Scientist: The target is the JAB domain-containing protein from Peribacillus frigoritolerans.

Target sequence: MFAEKLKTLYPVKRQLSEERIVREKVKGSLYHIPQVVVSPQMGFETIMGIMNLEKEAQEVFGVMAINSKNKVIGFDIISIGSLDATIAHPREVFKKLILRNAATCICFHNHTSGDPFPSKEDIEVTKRLVEVGHIIGIPLRDHLITGDNGKFTSMSEKGFI

Starting minibinder: MSRERREFEAAAEQRLDTLLDQLDDPNLSPEERRAREEFLADSVRSIWRRRQAILARDAARAQ

Here is the predicted structure of the unmutated complex.
């Protein structure tokens, strides 16, 4: 499965060009990764095409770097396990985005419960990332929380961004 | 990736760690916070400018 192979080789994949991230396919698991991400649904499909978050046993928090042409140019896993650390680590998110010269970004994580309804902590981390993004000049476009059965929450659509 | 780029990005990462962490000080006055925010934004722009110059030199050497 493409997502499982990507997860196993994640540190190596961080060095892949944006063309490779968007165009990489693995036999047997072909998500159609959009060339351009301009909606929450496209963002969700891109994340799931790179890494199937429904199969993760732990919470995975990550970020996609997006250029001025709305193309994904980076996919970085920030933490695995406790989401509580993500409130304390906006530096980890923006450090990677700055070095990728991102124009905007979309962050994401999964709820292992399968219910993508945002927690209080999810709302607080979203607000903090919006604030830091504004300061730095790399706006957070959305925060996508994935559940089961292809369901997700867009924090932008919920009004938290 | 050239040695120059690797060393620059490592130093930039360490500098960004410090600057972003300093915004979390709960004792900053509003004026001090604004000054640190402006310094951070300026530092990011400087990092981008310098990184672009390194990338341009790397590309020129590869030709």
């Amino acid at each position: 499965m493409f997502a499982e192979k990507l997860k196993t080789l994640y540190p190596v994949k961080r060095q892949l060009s944006e063309e490779r991230i968007v165009r990489e396919k693995v036999k047997g698991s072909l998500y159609h990764i959009p060339q351009v991400v301009v909606s929450p649904q496209m963002g969700f499909e891109t994340i799931m095409g790179i890494m199937n978050l429904e199969k993760e046993a732990q919470e995975v928090f990550g970020v996609m770097a997006i250029n001025s042409k709305n193309k994904v140019i980076g996919f970085d896993i920030i933490s695995i396990g406790s989401l509580d650390a993500t409130i304390a680590h906006p530096r980890e998110v923006f450090k990677k985005l700055i070095l990728r010269n991102a124009a905007t970004c979309i962050c994401f994580h999964n709820h292992t419960s399968g219910d993508p309804f945002p927690s209080k902590e999810d709302i607080e981390v979203t607000k903090r990332l919006v604030e830091v993004g504004h300061i730095i000049g790399i706006p957070l476009r959305d925060h996508l929380i994935t559940g089961d059965n292809g369901k997700f929450t867009s924090m932008s659509e919920k009004g938290f961004i | 990736m050239s040695r120059e780029r690797r060393e620059f990005e490592a130093a930039a990462e360490q500098r960004l760690d410090t600057l972003l962490d300093q915004l979390d000080d709960p004792n900053l006055s509003p004026e001090e916070r604004r000054a640190r925010e402006e310094f951070l934004a300026d530092s990011v722009r400087s990092i981008w400018r310098r990184r672009q110059a390194i990338l341009a030199r790397d590309a020129a050497r590869a030709q």

All structures and binding effects here are computed predictions, not laboratory measurements.

Does the L40->Y mutant bind better or worse than the starting design?

Colleague: Far worse; predicted binding drops. L40, on the binder's second helix, rests against target I136, and with tyrosine there the complex cannot be placed reliably. A larger ring with a polar tip probably fits this hydrophobic spot poorly.

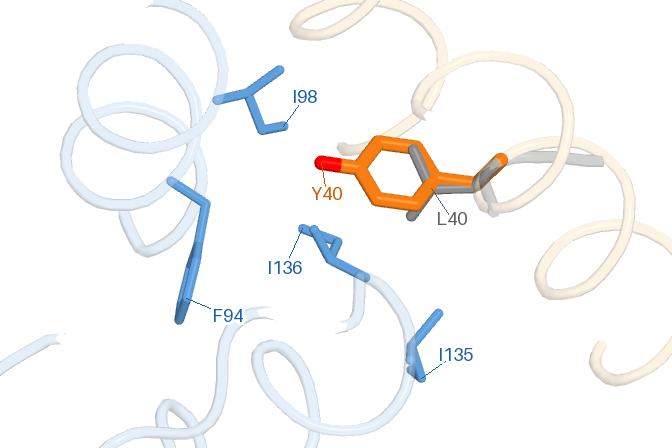
L40->Y laid onto the earlier pose near target F94, I98, I135 and I136, with the old side chain gray, the new one orange and target residues blue. These views use one predicted model apiece and draw its polar contacts as dashes; the text goes by what most predictions agree on, which may be fewer bonds.

Scientist: How would you tag D24->E + Q52->R: better, worse or a tie?

Colleague: Better, by prediction, so it becomes the incumbent. On the first helix, E24 keeps the salt bridge that D24 made with target R128. On the second, Q52 grazed target N101, while R52 has no lasting contact. Binder E13 also gains contact with target L99. Glutamate's longer reach may help, but neither mutation can be credited alone.

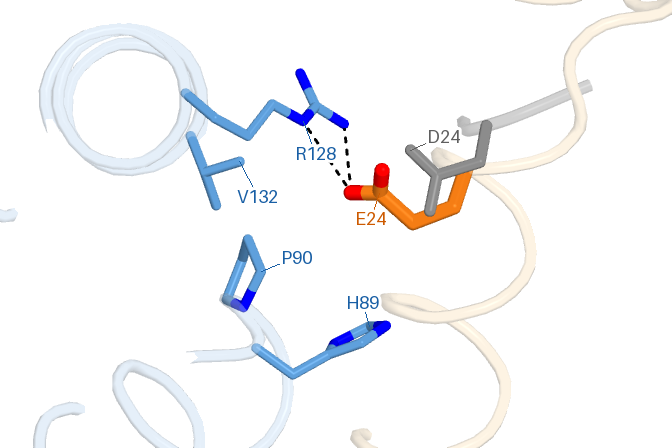
D24->E with target H89, P90, R128 and V132.

Scientist: Would A41->I be a gain or a loss?

Colleague: A large predicted loss. Alanine on the second helix only brushes target I135, and isoleucine does no more. The contacts don't explain the drop, though a branched side chain may be awkward here.

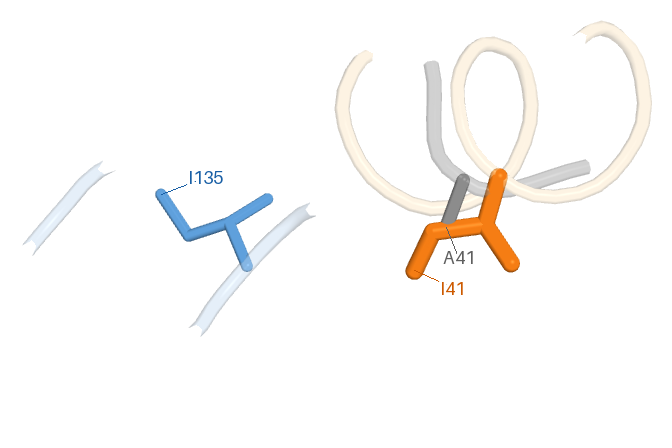
A41->I beside target I135.

Scientist: Where does R5->K + I47->R land relative to the incumbent?

Colleague: Far below it in predicted binding. R5, early in the first helix, has no stable target contact, while I47, on the second, lightly touches target I98. The mutant has no dependable docking position. A charge beside that hydrophobic residue is a plausible cause, but the mutations aren't separated.

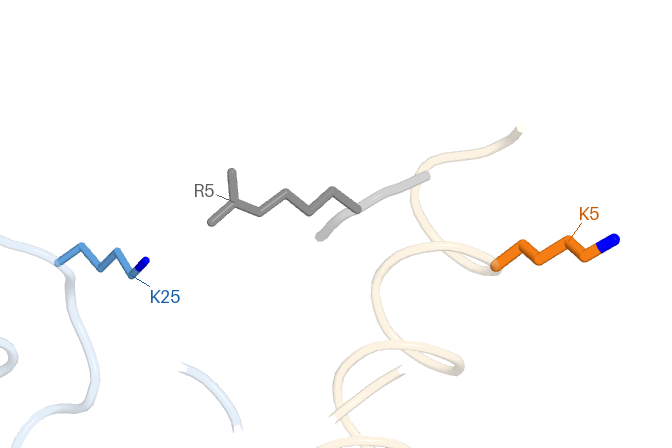
R5->K laid onto the earlier pose, with target K25.

Scientist: Does binding drop with E24->I?

Colleague: Yes, it is predicted to drop sharply. Isoleucine cannot replace the salt bridge from binder E24 to target R128, and the binding arrangement becomes uncertain. That suggests an acidic side chain suits this spot better than a hydrophobic one.

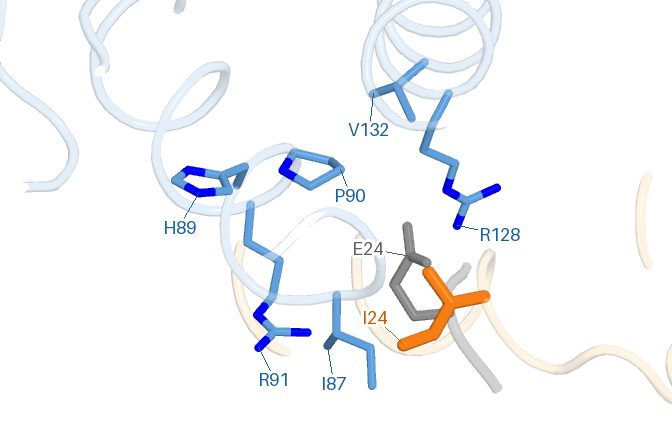
E24->I among target H89, P90, R91, R128 and V132.

Scientist: Is A41->M an improvement?

Colleague: No, a large predicted regression. Alanine's light touch on target I135 gives way to a complex with no trustworthy pose. Since flexible methionine and branched isoleucine both fare badly, I infer that position 41 has little room.

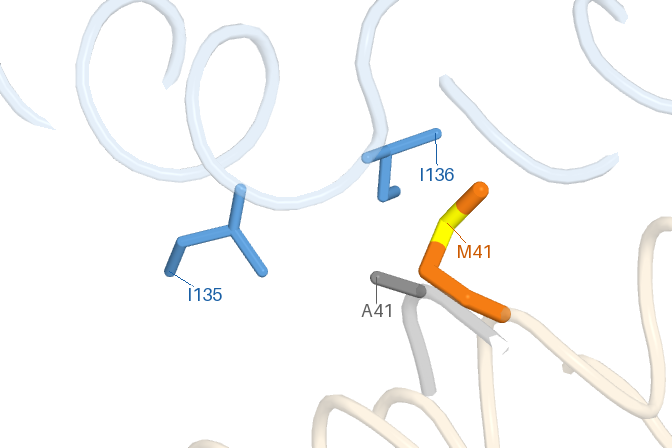
A41->M near target I135 and I136.

Scientist: Does W48->A bind better or worse than the incumbent?

Colleague: Worse; modelled binding falls. W48, on the second helix, lies against target I98, N101 and I138, and hydrogen-bonds to N101 and the backbone of I98. Alanine keeps no steady contact, presumably because it is too short to reach this patch.

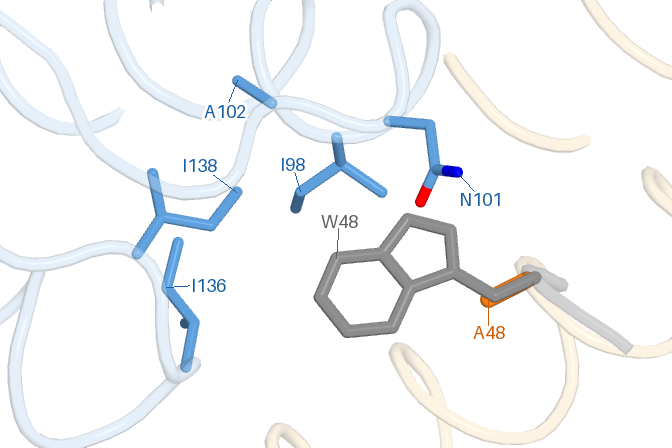
W48->A with target I98, N101, A102, I136 and I138.

Scientist: Better, worse or a tie for L20->F?

Colleague: Better in the prediction, and it is the new incumbent. L20, on the first helix, touches target R91 and K95. Phenylalanine keeps R91 and trades K95 for F94, I98 and V132, although binder W48 stops resting against I98. The ring seems to reach hydrophobic surface that leucine left unused.

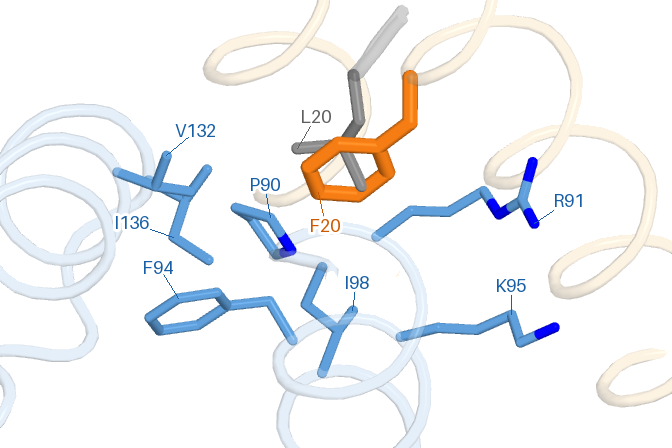
L20->F among target R91, F94, K95, I98 and V132.

Scientist: Is L16->A a gain or a loss?

Colleague: A heavy loss, as computed. L16, a helical turn before F20, lies against target K95 and I98, whereas alanine merely skims K95. Leucine's bulk probably serves to cover I98 and the nonpolar stem of the lysine.

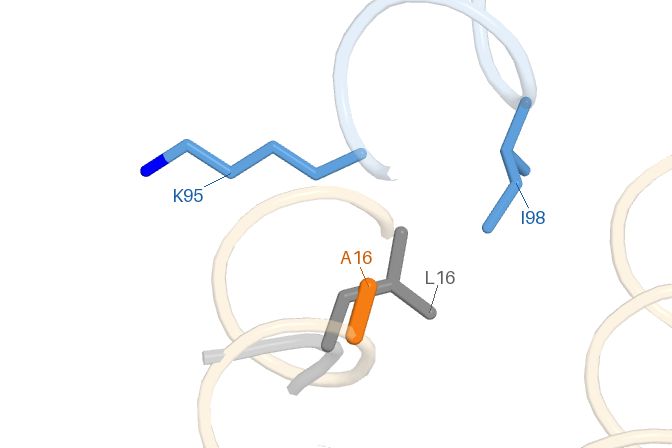
L16->A facing target K95 and I98.

Scientist: Where does L16->Y + R51->F land?

Colleague: Far below the incumbent in the prediction. The mutations replace the leucine against target K95 and I98, and the second-helix arginine that hydrogen-bonds to the backbone of target L99. No reliable complex emerges. Phenylalanine's ring cannot make that bond, and tyrosine brings a hydroxyl into a largely nonpolar site, so either could be responsible.

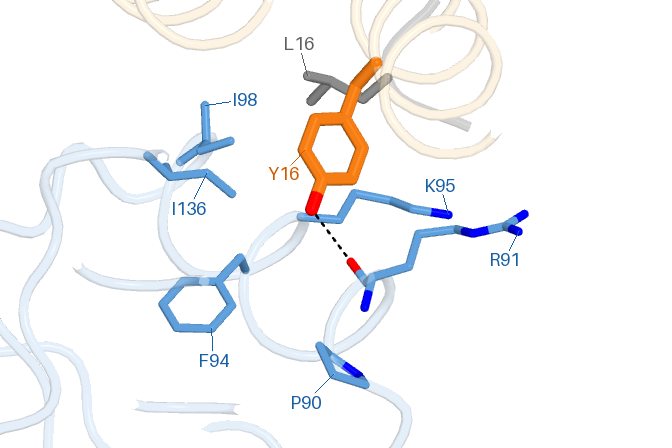
L16->Y with target R91, F94, K95, I98 and I136.

Scientist: Does binding drop with W48->M?

Colleague: No, predicted binding climbs greatly, and this mutant takes over as incumbent. Tryptophan's hydrogen bonds to target N101 and the I98 backbone go. Methionine keeps contact with N101 and I138, restores the packing against I98, and has a backbone hydrogen bond with N101. Binder R51 gains contact with target L99 and a hydrogen bond to N101, while binder E9 and E13 leave L99. A flexible hydrophobic chain probably settles here more easily than a rigid double ring.

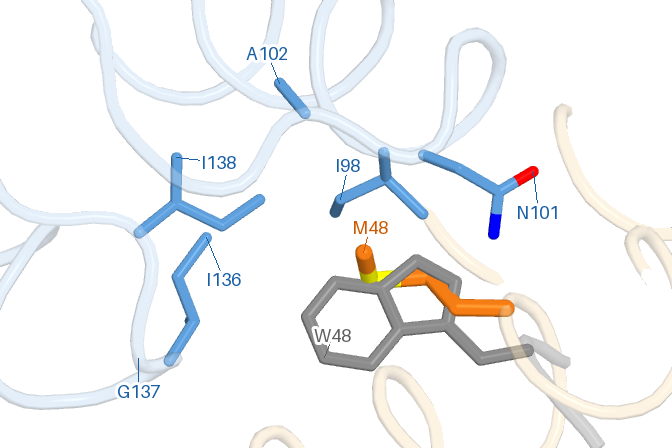
W48->M among target I98, N101, A102, I136 and I138.

Scientist: Is I47->V an improvement?

Colleague: No, predicted binding is about the same, and the incumbent keeps I47. Isoleucine grazes target I98 and L99. Valine sits more firmly against I98, but binder F20 loses target V132. Either branched hydrophobic residue seems acceptable here.

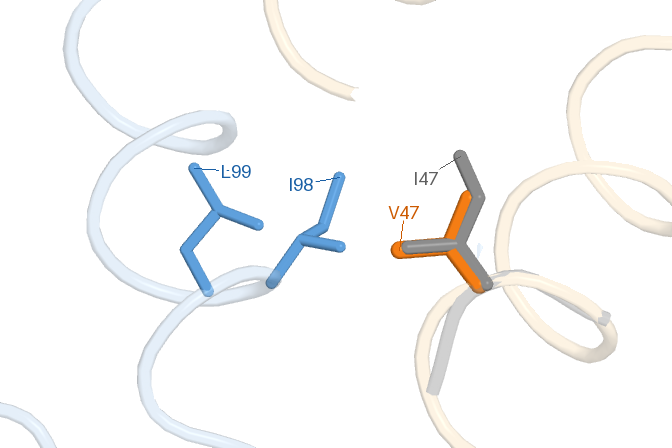
I47->V near target I98 and L99, with the old binder laid onto the new pose.

Scientist: Does R51->Y bind better or worse?

Colleague: Much worse, the prediction says. R51 lies along target L99 and R100 and hydrogen-bonds to N101 and the L99 backbone. Tyrosine retains only the packing against L99. Binder R52 picks up a hydrogen bond to N101, but M48 loses its own, and F20 loses target I98. Arginine's length and hydrogen-bond donors appear well matched to the place where this target helix ends.

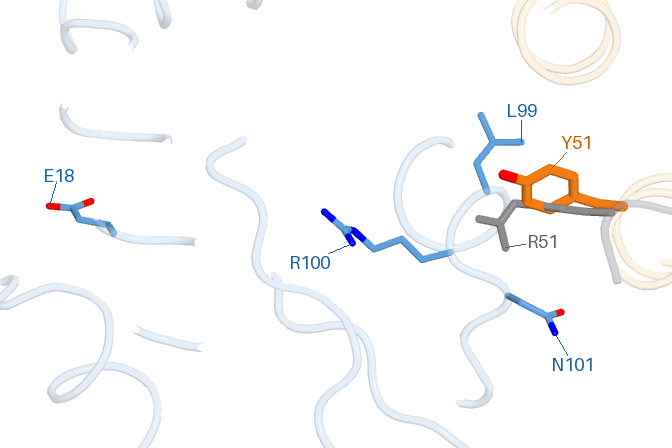
R51->Y with target L99, R100 and N101.

Scientist: How would you tag M48->N + R52->H?

Colleague: Worse, by a wide predicted margin. Methionine's packing against target I98, N101 and I138 shrinks to asparagine's faint contact with I98 and N101, and histidine loses R52's slight touch on N101. Binder F20 leaves target I98, and R51 moves its backbone partner from L99 to I98. New contacts, including a salt bridge from binder E24 to target R91, don't compensate. I suspect the short, polar residue at 48, though this pair can't establish that.

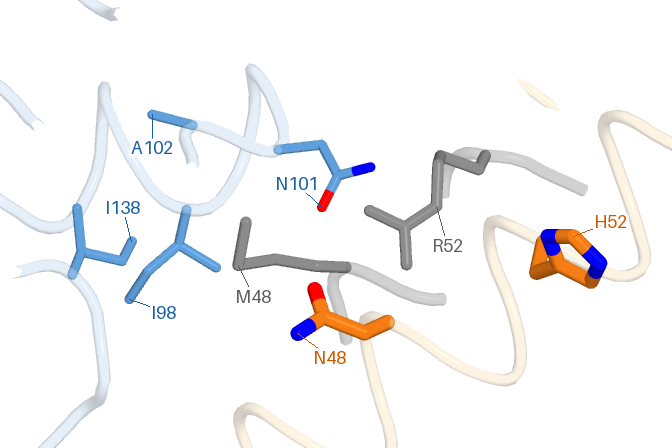
M48->N + R52->H near target I98, N101, A102 and I138.

Scientist: Would L16->E + R52->Q be a gain or a loss?

Colleague: A large loss in computed binding. Glutamate still meets target I98 but loses leucine's contact with K95, while glutamine brushes target N101 much as arginine does. The binder shifts, and its D17 gives up a salt bridge with target R91 as its E24 gains one. A carboxylate against hydrophobic I98 is a likely cost, but the change at 52 may contribute.

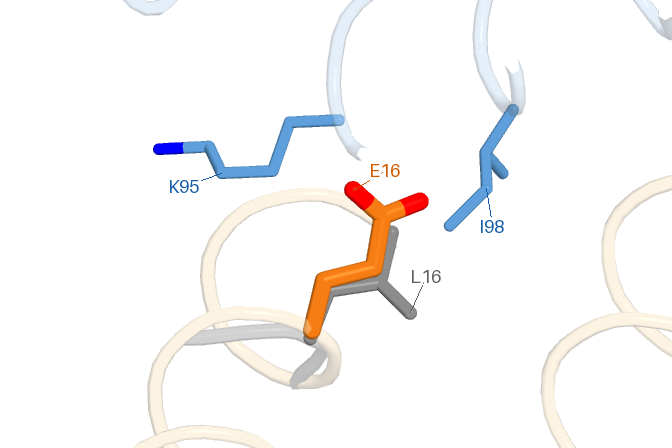
L16->E by target K95 and I98, with the old binder laid onto the new pose.

Scientist: Where does L16->F land?

Colleague: On par in predicted binding, so the incumbent stays. Phenylalanine keeps target K95 and I98 and adds R91, F94 and I136, and binder E9 and E13 regain target L99. However, binder F20 gives up I98 while gaining P90, and E13 loses its salt bridge with K95. The neighboring rings may compete for the same surface, so broader contact brings no net benefit.

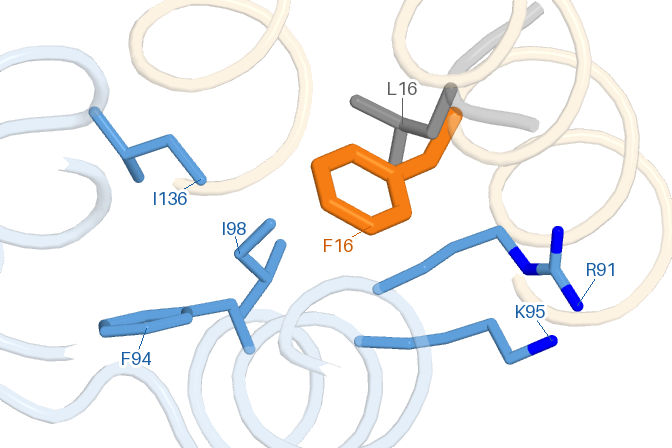
L16->F among target R91, F94, K95, I98 and I136.

Scientist: Which design is best overall?

Colleague: The one carrying L20->F + D24->E + W48->M + Q52->R, which is predicted to bind far better than the start, with a confidently modelled interface.

Its sequence is: MSRERREFEAAAEQRLDTLFDQLEDPNLSPEERRAREEFLADSVRSIMRRRRAILARDAARAQ

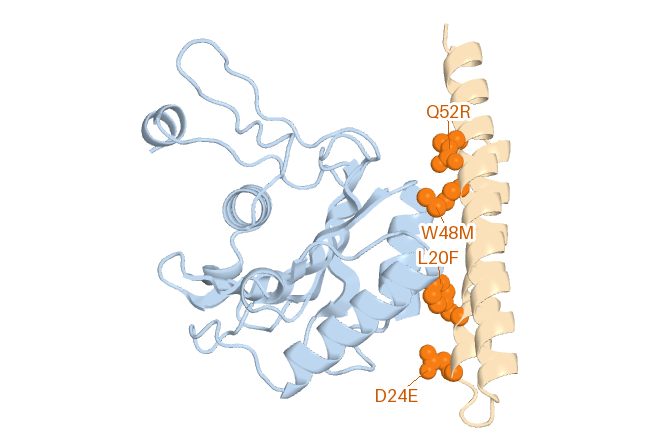
The final complex, with the target pale blue, the binder pale orange and side chains that differ from the start as orange spheres.

Scientist: What does this target want from a binder?

Colleague: The predictions favor two helices covering the hydrophobic patch formed by target F94, I98, V132, I135, I136 and I138. On the binder, that means leucine or phenylalanine at 16, phenylalanine at 20, L40 and V44 against target I136, and flexible methionine at 48.

Around that core they favor polar partners. Binder E13, D17 and D21 form salt bridges with target K95 and R91, and binder R51 hydrogen-bonds to target N101 and the L99 backbone. Position 24 does better acidic than as isoleucine, although its bridge to target R128 is not a steady feature of the final model.

They disfavor bulk at 41, tyrosine at 40 or 51, and alanine at 16 or 48. Charged or polar residues at 16, 47 and 48 also look risky, but that evidence comes only from paired mutations.